The target was a tail assembly chaperone, with this sequence: MVRTITVDGKEVTFRASAAIPRMYRMKFRRDIMQDMREIDQATRGRSIPPRLLEAFENMAFLMAKHADPKGVPDTVEAWLDGFETFSIYEIFPIIAELWAVNMETVADSKKKFAAANGK

The starting nanobody, numbered sequentially along its chain, was: QVQLVESGGGLVQAGGSLRLSCAASGSTYNIFGMGWYRQAPGKQREVVATSIFSFSTKYADSVKGRFTISRDNDKNTVDLQMNNLKPEDTADYYCRAVRLSGDDDPEDYWGQGTQVTVSS

Here is the predicted structure of the unmutated complex.
Amino acid sequence: MVRTITVDGKEVTFRASAAIPRMYRMKFRRDIMQDMREIDQATRGRSIPPRLLEAFENMAFLMAKHADPKGVPDTVEAWLDGFETFSIYEIFPIIAELWAVNMETVADSKKKFAAANGK
Amino acid sequence: QVQLVESGGGLVQAGGSLRLSCAASGSTYNIFGMGWYRQAPGKQREVVATSIFSFSTKYADSVKGRFTISRDNDKNTVDLQMNNLKPEDTADYYCRAVRLSGDDDPEDYWGQGTQVTVSS
Repeated sequence: MVRTITVDGKEVTFRASAAIPRMYRMKFRRDIMQDMREIDQATRGRSIPPRLLEAFENMAFLMAKHADPKGVPDTVEAWLDGFETFSIYEIFPIIAELWAVNMETVADSKKKFAAANGK
Repeated sequence: QVQLVESGGGLVQAGGSLRLSCAASGSTYNIFGMGWYRQAPGKQREVVATSIFSFSTKYADSVKGRFTISRDNDKNTVDLQMNNLKPEDTADYYCRAVRLSGDDDPEDYWGQGTQVTVSS
């Protein structure tokens, strides 16, 4: 599942797939579900702790790299250097929804497949 | 394992209101989405309202402005306030929850349903 938005005047494409939770754990050694929950909670508060801002940036990078492996640089730092502004408040809701809708689609597909093969 | 229990269904006159409630129990810490679906006799099950994390809510066009979904992540509950009910809203209403399991595998769970009947 893919979404393109404008960030800092540039088009950025994000991709979510069933592989994202494993890829996030392998690359960053963190749990994506836990990090999304904590970021979601923090964006409703007064400030974003630096560790959650980093988790958000890593998450966005992974989904952008997944969409465009050749065009997105190999490191988070190199990718972020291309932006003057990179707003967690604007971008996180988009990538979190993209991920969540993709996970719901995977769950729906399992039910359809199981029903076709007998319960 | 997640169990969902719906409540609040019943018989109501057109123009009336009902509040449905759904409580999740079991392995609820990884639930990222909850919602309400309905199925009228002879029709396909359809989405009514969904809530993802704390920021994304969506409604079927037929219920916008009349129904409000609300979610309490601390209690693992999702409620549906149904106002200005119409006979066309008569259906079985089902709660759904979606979680990410420990194997990075999304799973959904359904309640047994609660009947809503709107008389004209």

All structures and effects on binding described here were computed predictions, not measurements.

The first variant, S56N+D104S, was predicted to be strongly deleterious. In the starting nanobody, S56 in CDR2 hydrogen-bonded to target E97, and D104 in CDR3 lay against target P21 and formed a salt bridge with R25. Serine cannot supply that charge, but the variant could not be placed reliably, and neither mutation could be blamed alone.

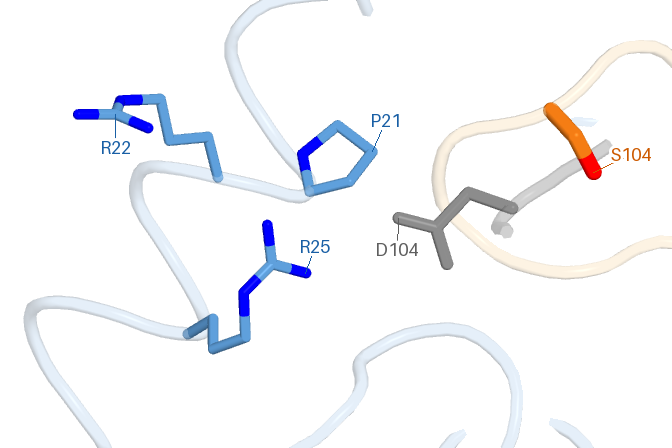
D104S is shown near target P21, R22 and R25, with the old side chain gray, the new one orange and target residues blue. Dashes in these pictures mark polar contacts in a single prediction; the discussion ignores those that don't recur across predictions.

Y29Q+S54H was expected to be a weaker binder than the starting design. In CDR1, Q29 kept the backbone hydrogen bond to target R37. H54 still hydrogen-bonded to target D40 and added contact with R44, while binder L100 lost touch with target P21. These contacts did not clearly explain the decline.

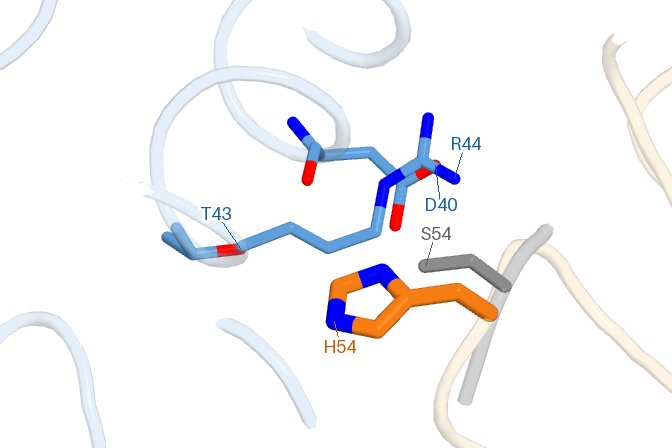
S54H is shown with target D40, T43 and R44.

With G33I+D103G+D108S, predicted binding was greatly improved, and this variant became the incumbent. Where glycine had made no stable contact, I33 in CDR1 rested against target A100 and E104. Binder D108 had formed a salt bridge with target K111 but also sat near the target's own D108; serine gave up the attraction and removed the repulsion. G103 only grazed the target, and binder R96 gained a salt bridge with target E104. Better filling and less acidic crowding may both have helped, though the mutations were not separated.

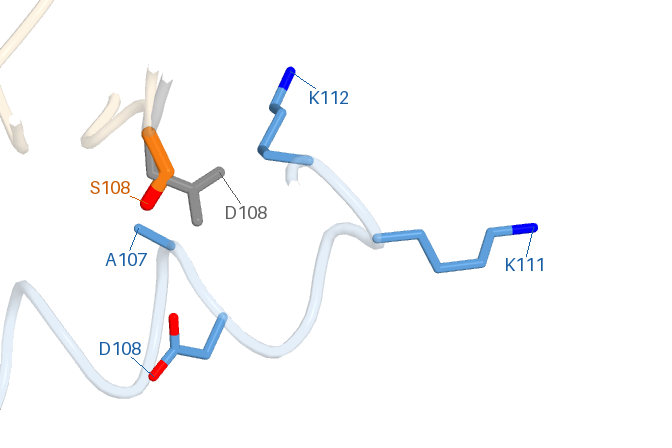
Binder D108S is shown with target A107, D108, K111 and K112.

F32V+F53R+L100P was a far poorer predicted binder than the new incumbent. Binder F32, F53 and L100, one from each CDR, had converged on target M33 and W99. The variant had no dependable pose. Shrinking one side chain, charging another and constraining the backbone at the third probably dismantled this hydrophobic cluster.

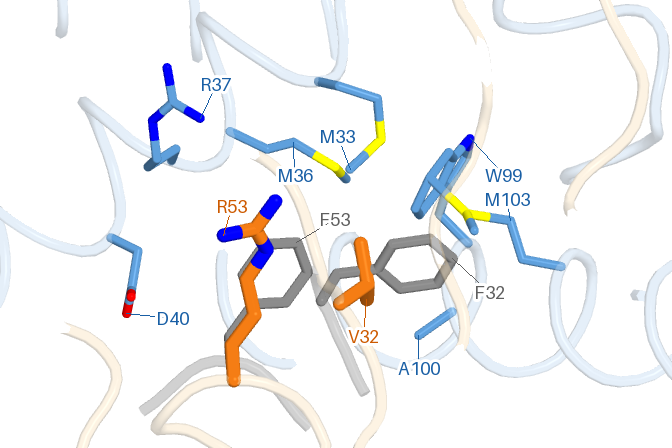
F53R and F32V are shown among target M33, M36, R37, D40, W99, A100 and M103.

F32M alone was predicted to be highly deleterious. Methionine reached the same target residues as phenylalanine, namely M33, W99, A100 and M103, but in CDR2, F53 lost contact with target A96 and S56 lost its hydrogen bond to target E97. Hydrophobicity was apparently not enough: the rigid, flat ring may have helped seat the neighboring loop.

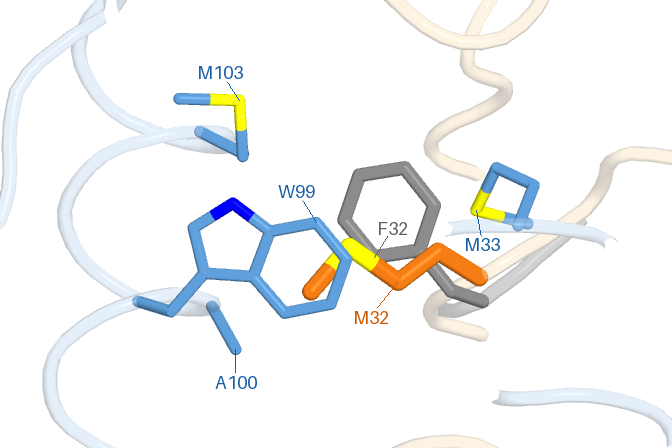
F32M is shown with target M33, W99, A100 and M103.

Predicted binding was sharply reduced by S54N+S108E. Binder S54 had hydrogen-bonded to target D40 and R44, whereas asparagine merely leaned against R44. Glutamate at binder position 108 put a negative charge back beside target D108. Lost hydrogen bonds and renewed repulsion were both plausible causes.

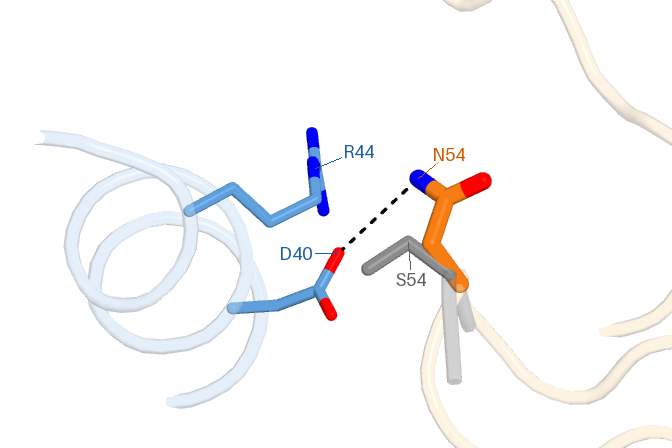
S54N is shown beside target D40 and R44.

The variant I33L+L100Q+P106Y was expected to be a much weaker binder. The pose shifted, with L33 no longer reaching target A100 and the polar Q100 no longer reaching target W99. In CDR3, P106 had nestled against target M103, V106 and A107, with a backbone hydrogen bond to K110; tyrosine retained only M103 and V106. Binder F32 also slipped off target W99 and A100, suggesting that the hydrophobic core had loosened.

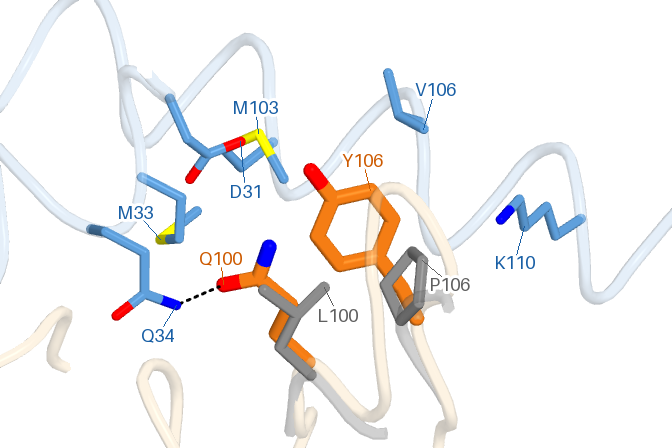
P106Y and L100Q are shown with target M33, M103, V106 and K110, the old binder laid onto the new pose.

F53D made a far poorer predicted binder. The phenylalanine had spanned target M33, M36, D40, A96 and W99. Aspartate traded all of this for a salt bridge with target R37, and neighboring S54 lost its backbone hydrogen bond to target D40. An ion pair was apparently poor compensation for vacating a largely nonpolar pocket.

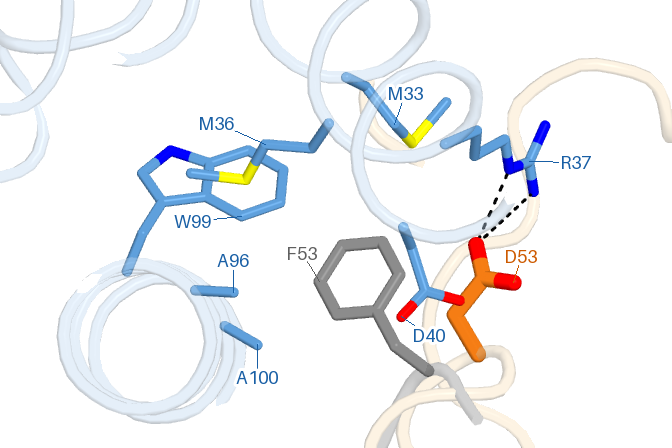
F53D is shown with target M33, M36, R37, D40, A96 and W99.

For S54M+S56L+D105N, predicted binding was greatly reduced. M54 held only the backbone hydrogen bond to target D40, and L56 touched target E97 without being able to hydrogen-bond to it. In CDR3, the salt bridge from D105 to target K110 became a neutral hydrogen bond. Each mutation thus left a charged target residue with a less complementary partner, which probably added up.

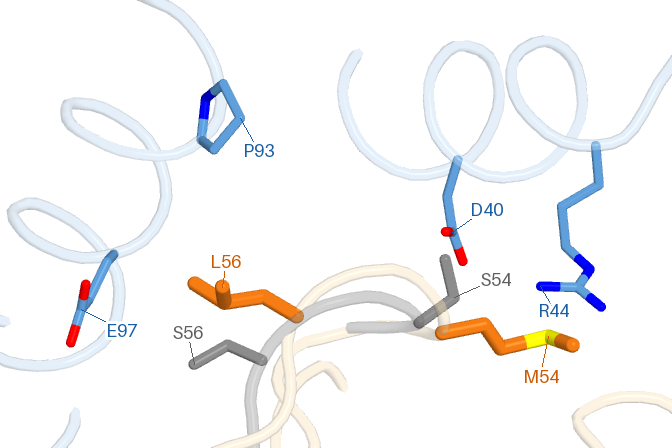
S54M and S56L are shown with target D40, R44, P93 and E97.

S54T was predicted to be deleterious. Threonine preserved the hydrogen bonds to target D40 but not serine's interactions with R44. Nearby, binder F53 lost target A96 and binder S56 lost its bond to target E97. Even one added methyl group seemed to disturb how CDR2 sat, suggesting that serine's small size mattered along with its hydroxyl.

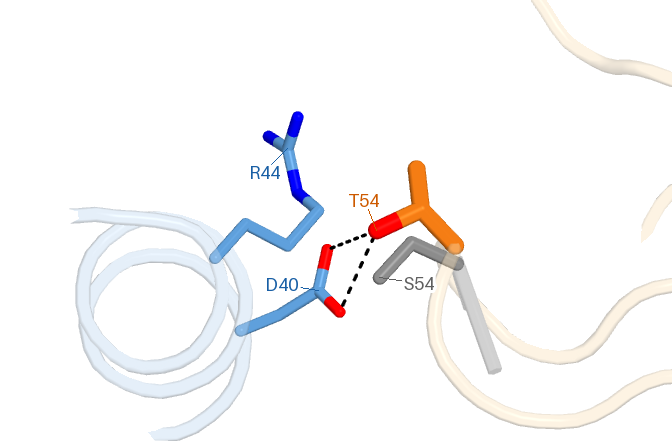
S54T is shown beside target D40 and R44.

I52L+F53V+S54R was expected to bind much more weakly, and no trustworthy complex emerged. Binder I52 had only brushed the target, but valine removed the ring that filled the pocket by target M36 and W99. Arginine replaced a small hydrogen-bonding residue with a long cation near target R44. Either of these last two changes could have been disruptive.

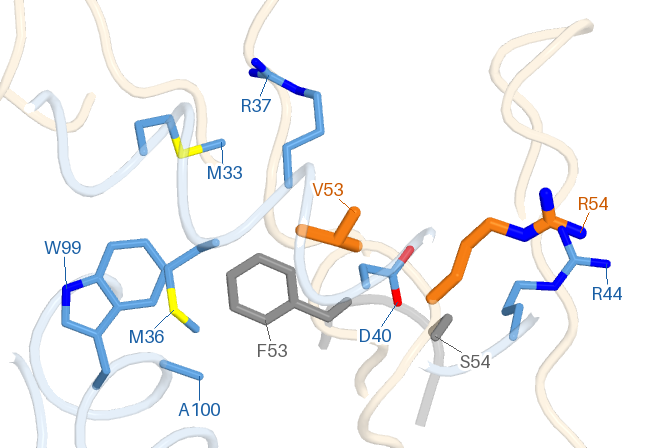
F53V and S54R are shown with target M33, M36, R37, D40, R44 and W99.

L100M gave a better predicted binder and was carried forward as the incumbent. Methionine kept leucine's contacts with target M33 and W99 and extended to target M103. Its longer, unbranched side chain probably fitted further along the hydrophobic patch without sacrificing nonpolar character.

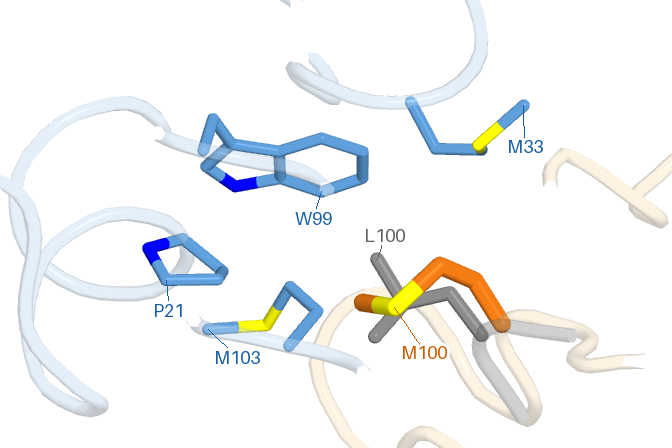
L100M is shown with target P21, M33, W99 and M103.

S54V+V98L+G103R was predicted to be severely deleterious, leaving the binding mode uncertain. Valine lacked the hydroxyl that binder S54 had offered target D40. In CDR3, V98 and G103 had made only glancing contacts, the latter near target P21, R25 and D31. Larger side chains might have crowded those spots, but their share of the loss was unknown.

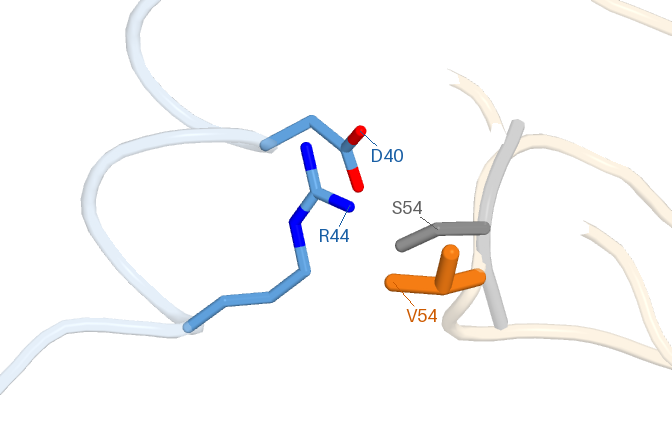
S54V is shown beside target D40 and R44.

Predicted binding fell steeply with F55M+D105Q+E107Y. Binder F55 had rested on target D40, P93 and A96, and D105 had paired with target K110, while binder E107 was peripheral. The variant could not be positioned with confidence. Losing an aromatic ring at one end of the interface and a salt bridge at the other offered a likely explanation.

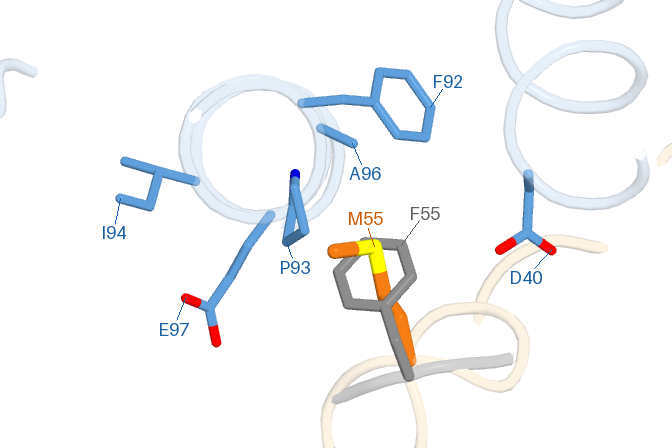
F55M is shown with target D40, F92, P93 and A96, the variant laid onto the earlier design's pose.

F55Y+G103L was likewise a much poorer predicted binder, with no reliable pose. Tyrosine kept the ring but added a hydroxyl near the mostly nonpolar surface at target P93 and A96. Leucine added bulk and restricted the backbone where CDR3 passed target R25. Either could have been responsible.

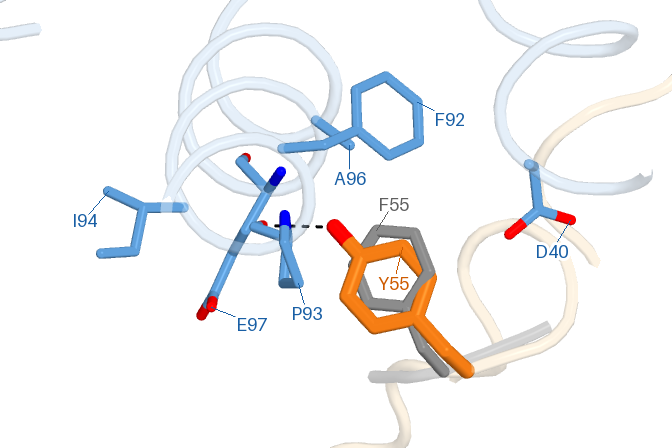
F55Y is shown with target D40, F92, P93, A96 and E97.

With F53H+M100N, predicted binding was heavily reduced and the model found no convincing arrangement. Both original binder side chains had covered target M33 and W99. Histidine and asparagine are smaller and more polar, so they were probably ill suited to burial against that surface.

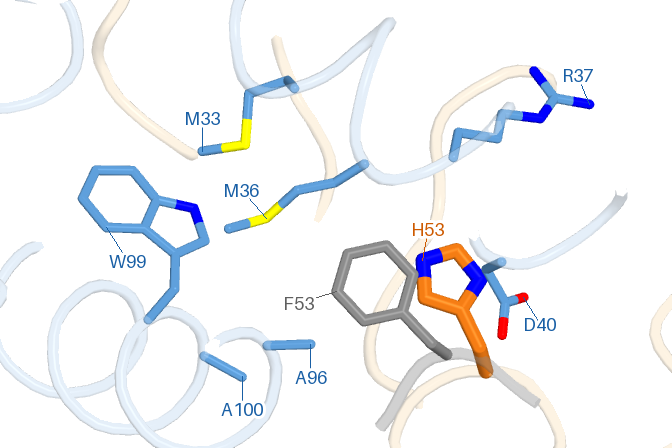
F53H is shown with target M33, M36, D40, A96 and W99.

Y29E+S101D was predicted to be beneficial and became the incumbent. Binder Y29 had been lying against target R37; glutamate kept that contact and restored a backbone hydrogen bond to it. An acidic residue may suit the neighborhood of this arginine, although no salt bridge was seen. Binder position 101 had no persistent target contact before or after, and the two contributions could not be separated.

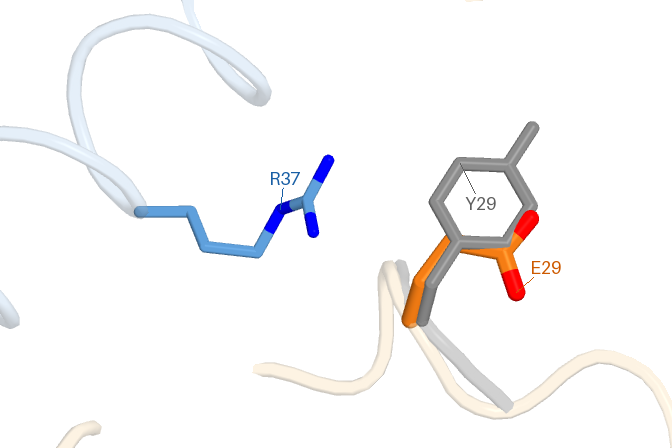
Y29E is shown beside target R37.

F32R+K58N was expected to be a far weaker binder, and its pose was unresolved. Arginine brought a charge to the position where F32 had met target M33, W99, A100 and M103. In CDR2, asparagine removed the charge that let K58 form a salt bridge with target E97. Both changes plausibly worked against the interface.

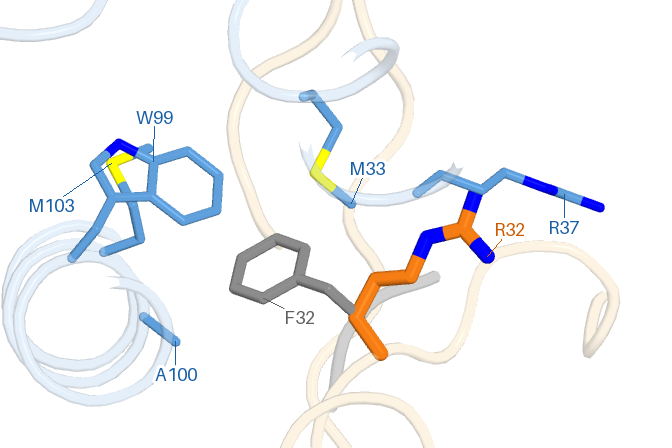
F32R is shown with target M33, R37, W99, A100 and M103.

The best design overall carried Y29E+G33I+L100M+S101D+D103G+D108S. It was a far better predicted binder than the starting nanobody, with a confidently modelled interface.

Its sequence was: QVQLVESGGGLVQAGGSLRLSCAASGSTENIFIMGWYRQAPGKQREVVATSIFSFSTKYADSVKGRFTISRDNDKNTVDLQMNNLKPEDTADYYCRAVRMDGGDDPESYWGQGTQVTVSS

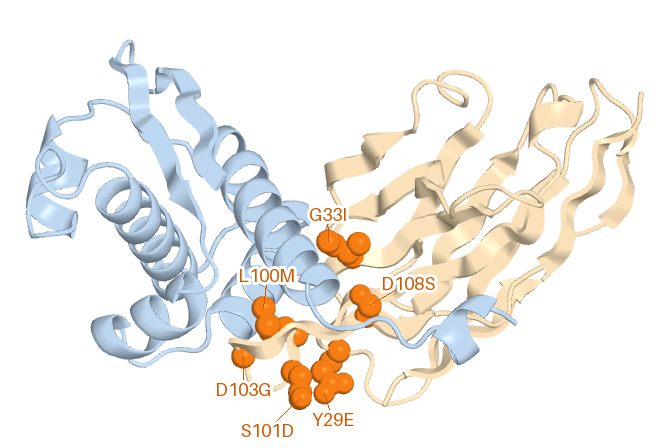
The whole final complex is shown with the target pale blue, the binder pale orange and side chains that differ from the start as orange spheres.

Taken together, the predictions favored a hydrophobic core on the target's helices around M33, M36, W99, A100 and M103. Phenylalanine was preferred at binder positions 32 and 53, and methionine at 100. Binder I33, F55 and P106 extended this nonpolar contact, though they were changed only in combination with other residues.

Around the core, the favored design matched the target's charges. Binder S54 hydrogen-bonded to target D40, and binder S56 and K58 engaged target E97. Binder R96 paired with target E104 and D108, while binder D104 and D105 paired with target R25 and K110. It also had E29 beside target R37, glycine at binder position 103 and a small neutral residue at 108.

The predictions argued against polar or charged side chains in the core, replacing its aromatic rings, anything larger than serine at binder position 54, and an acidic residue facing target D108. Variants that removed the charge at binder position 58, 104 or 105 also fared badly, although each carried other mutations as well.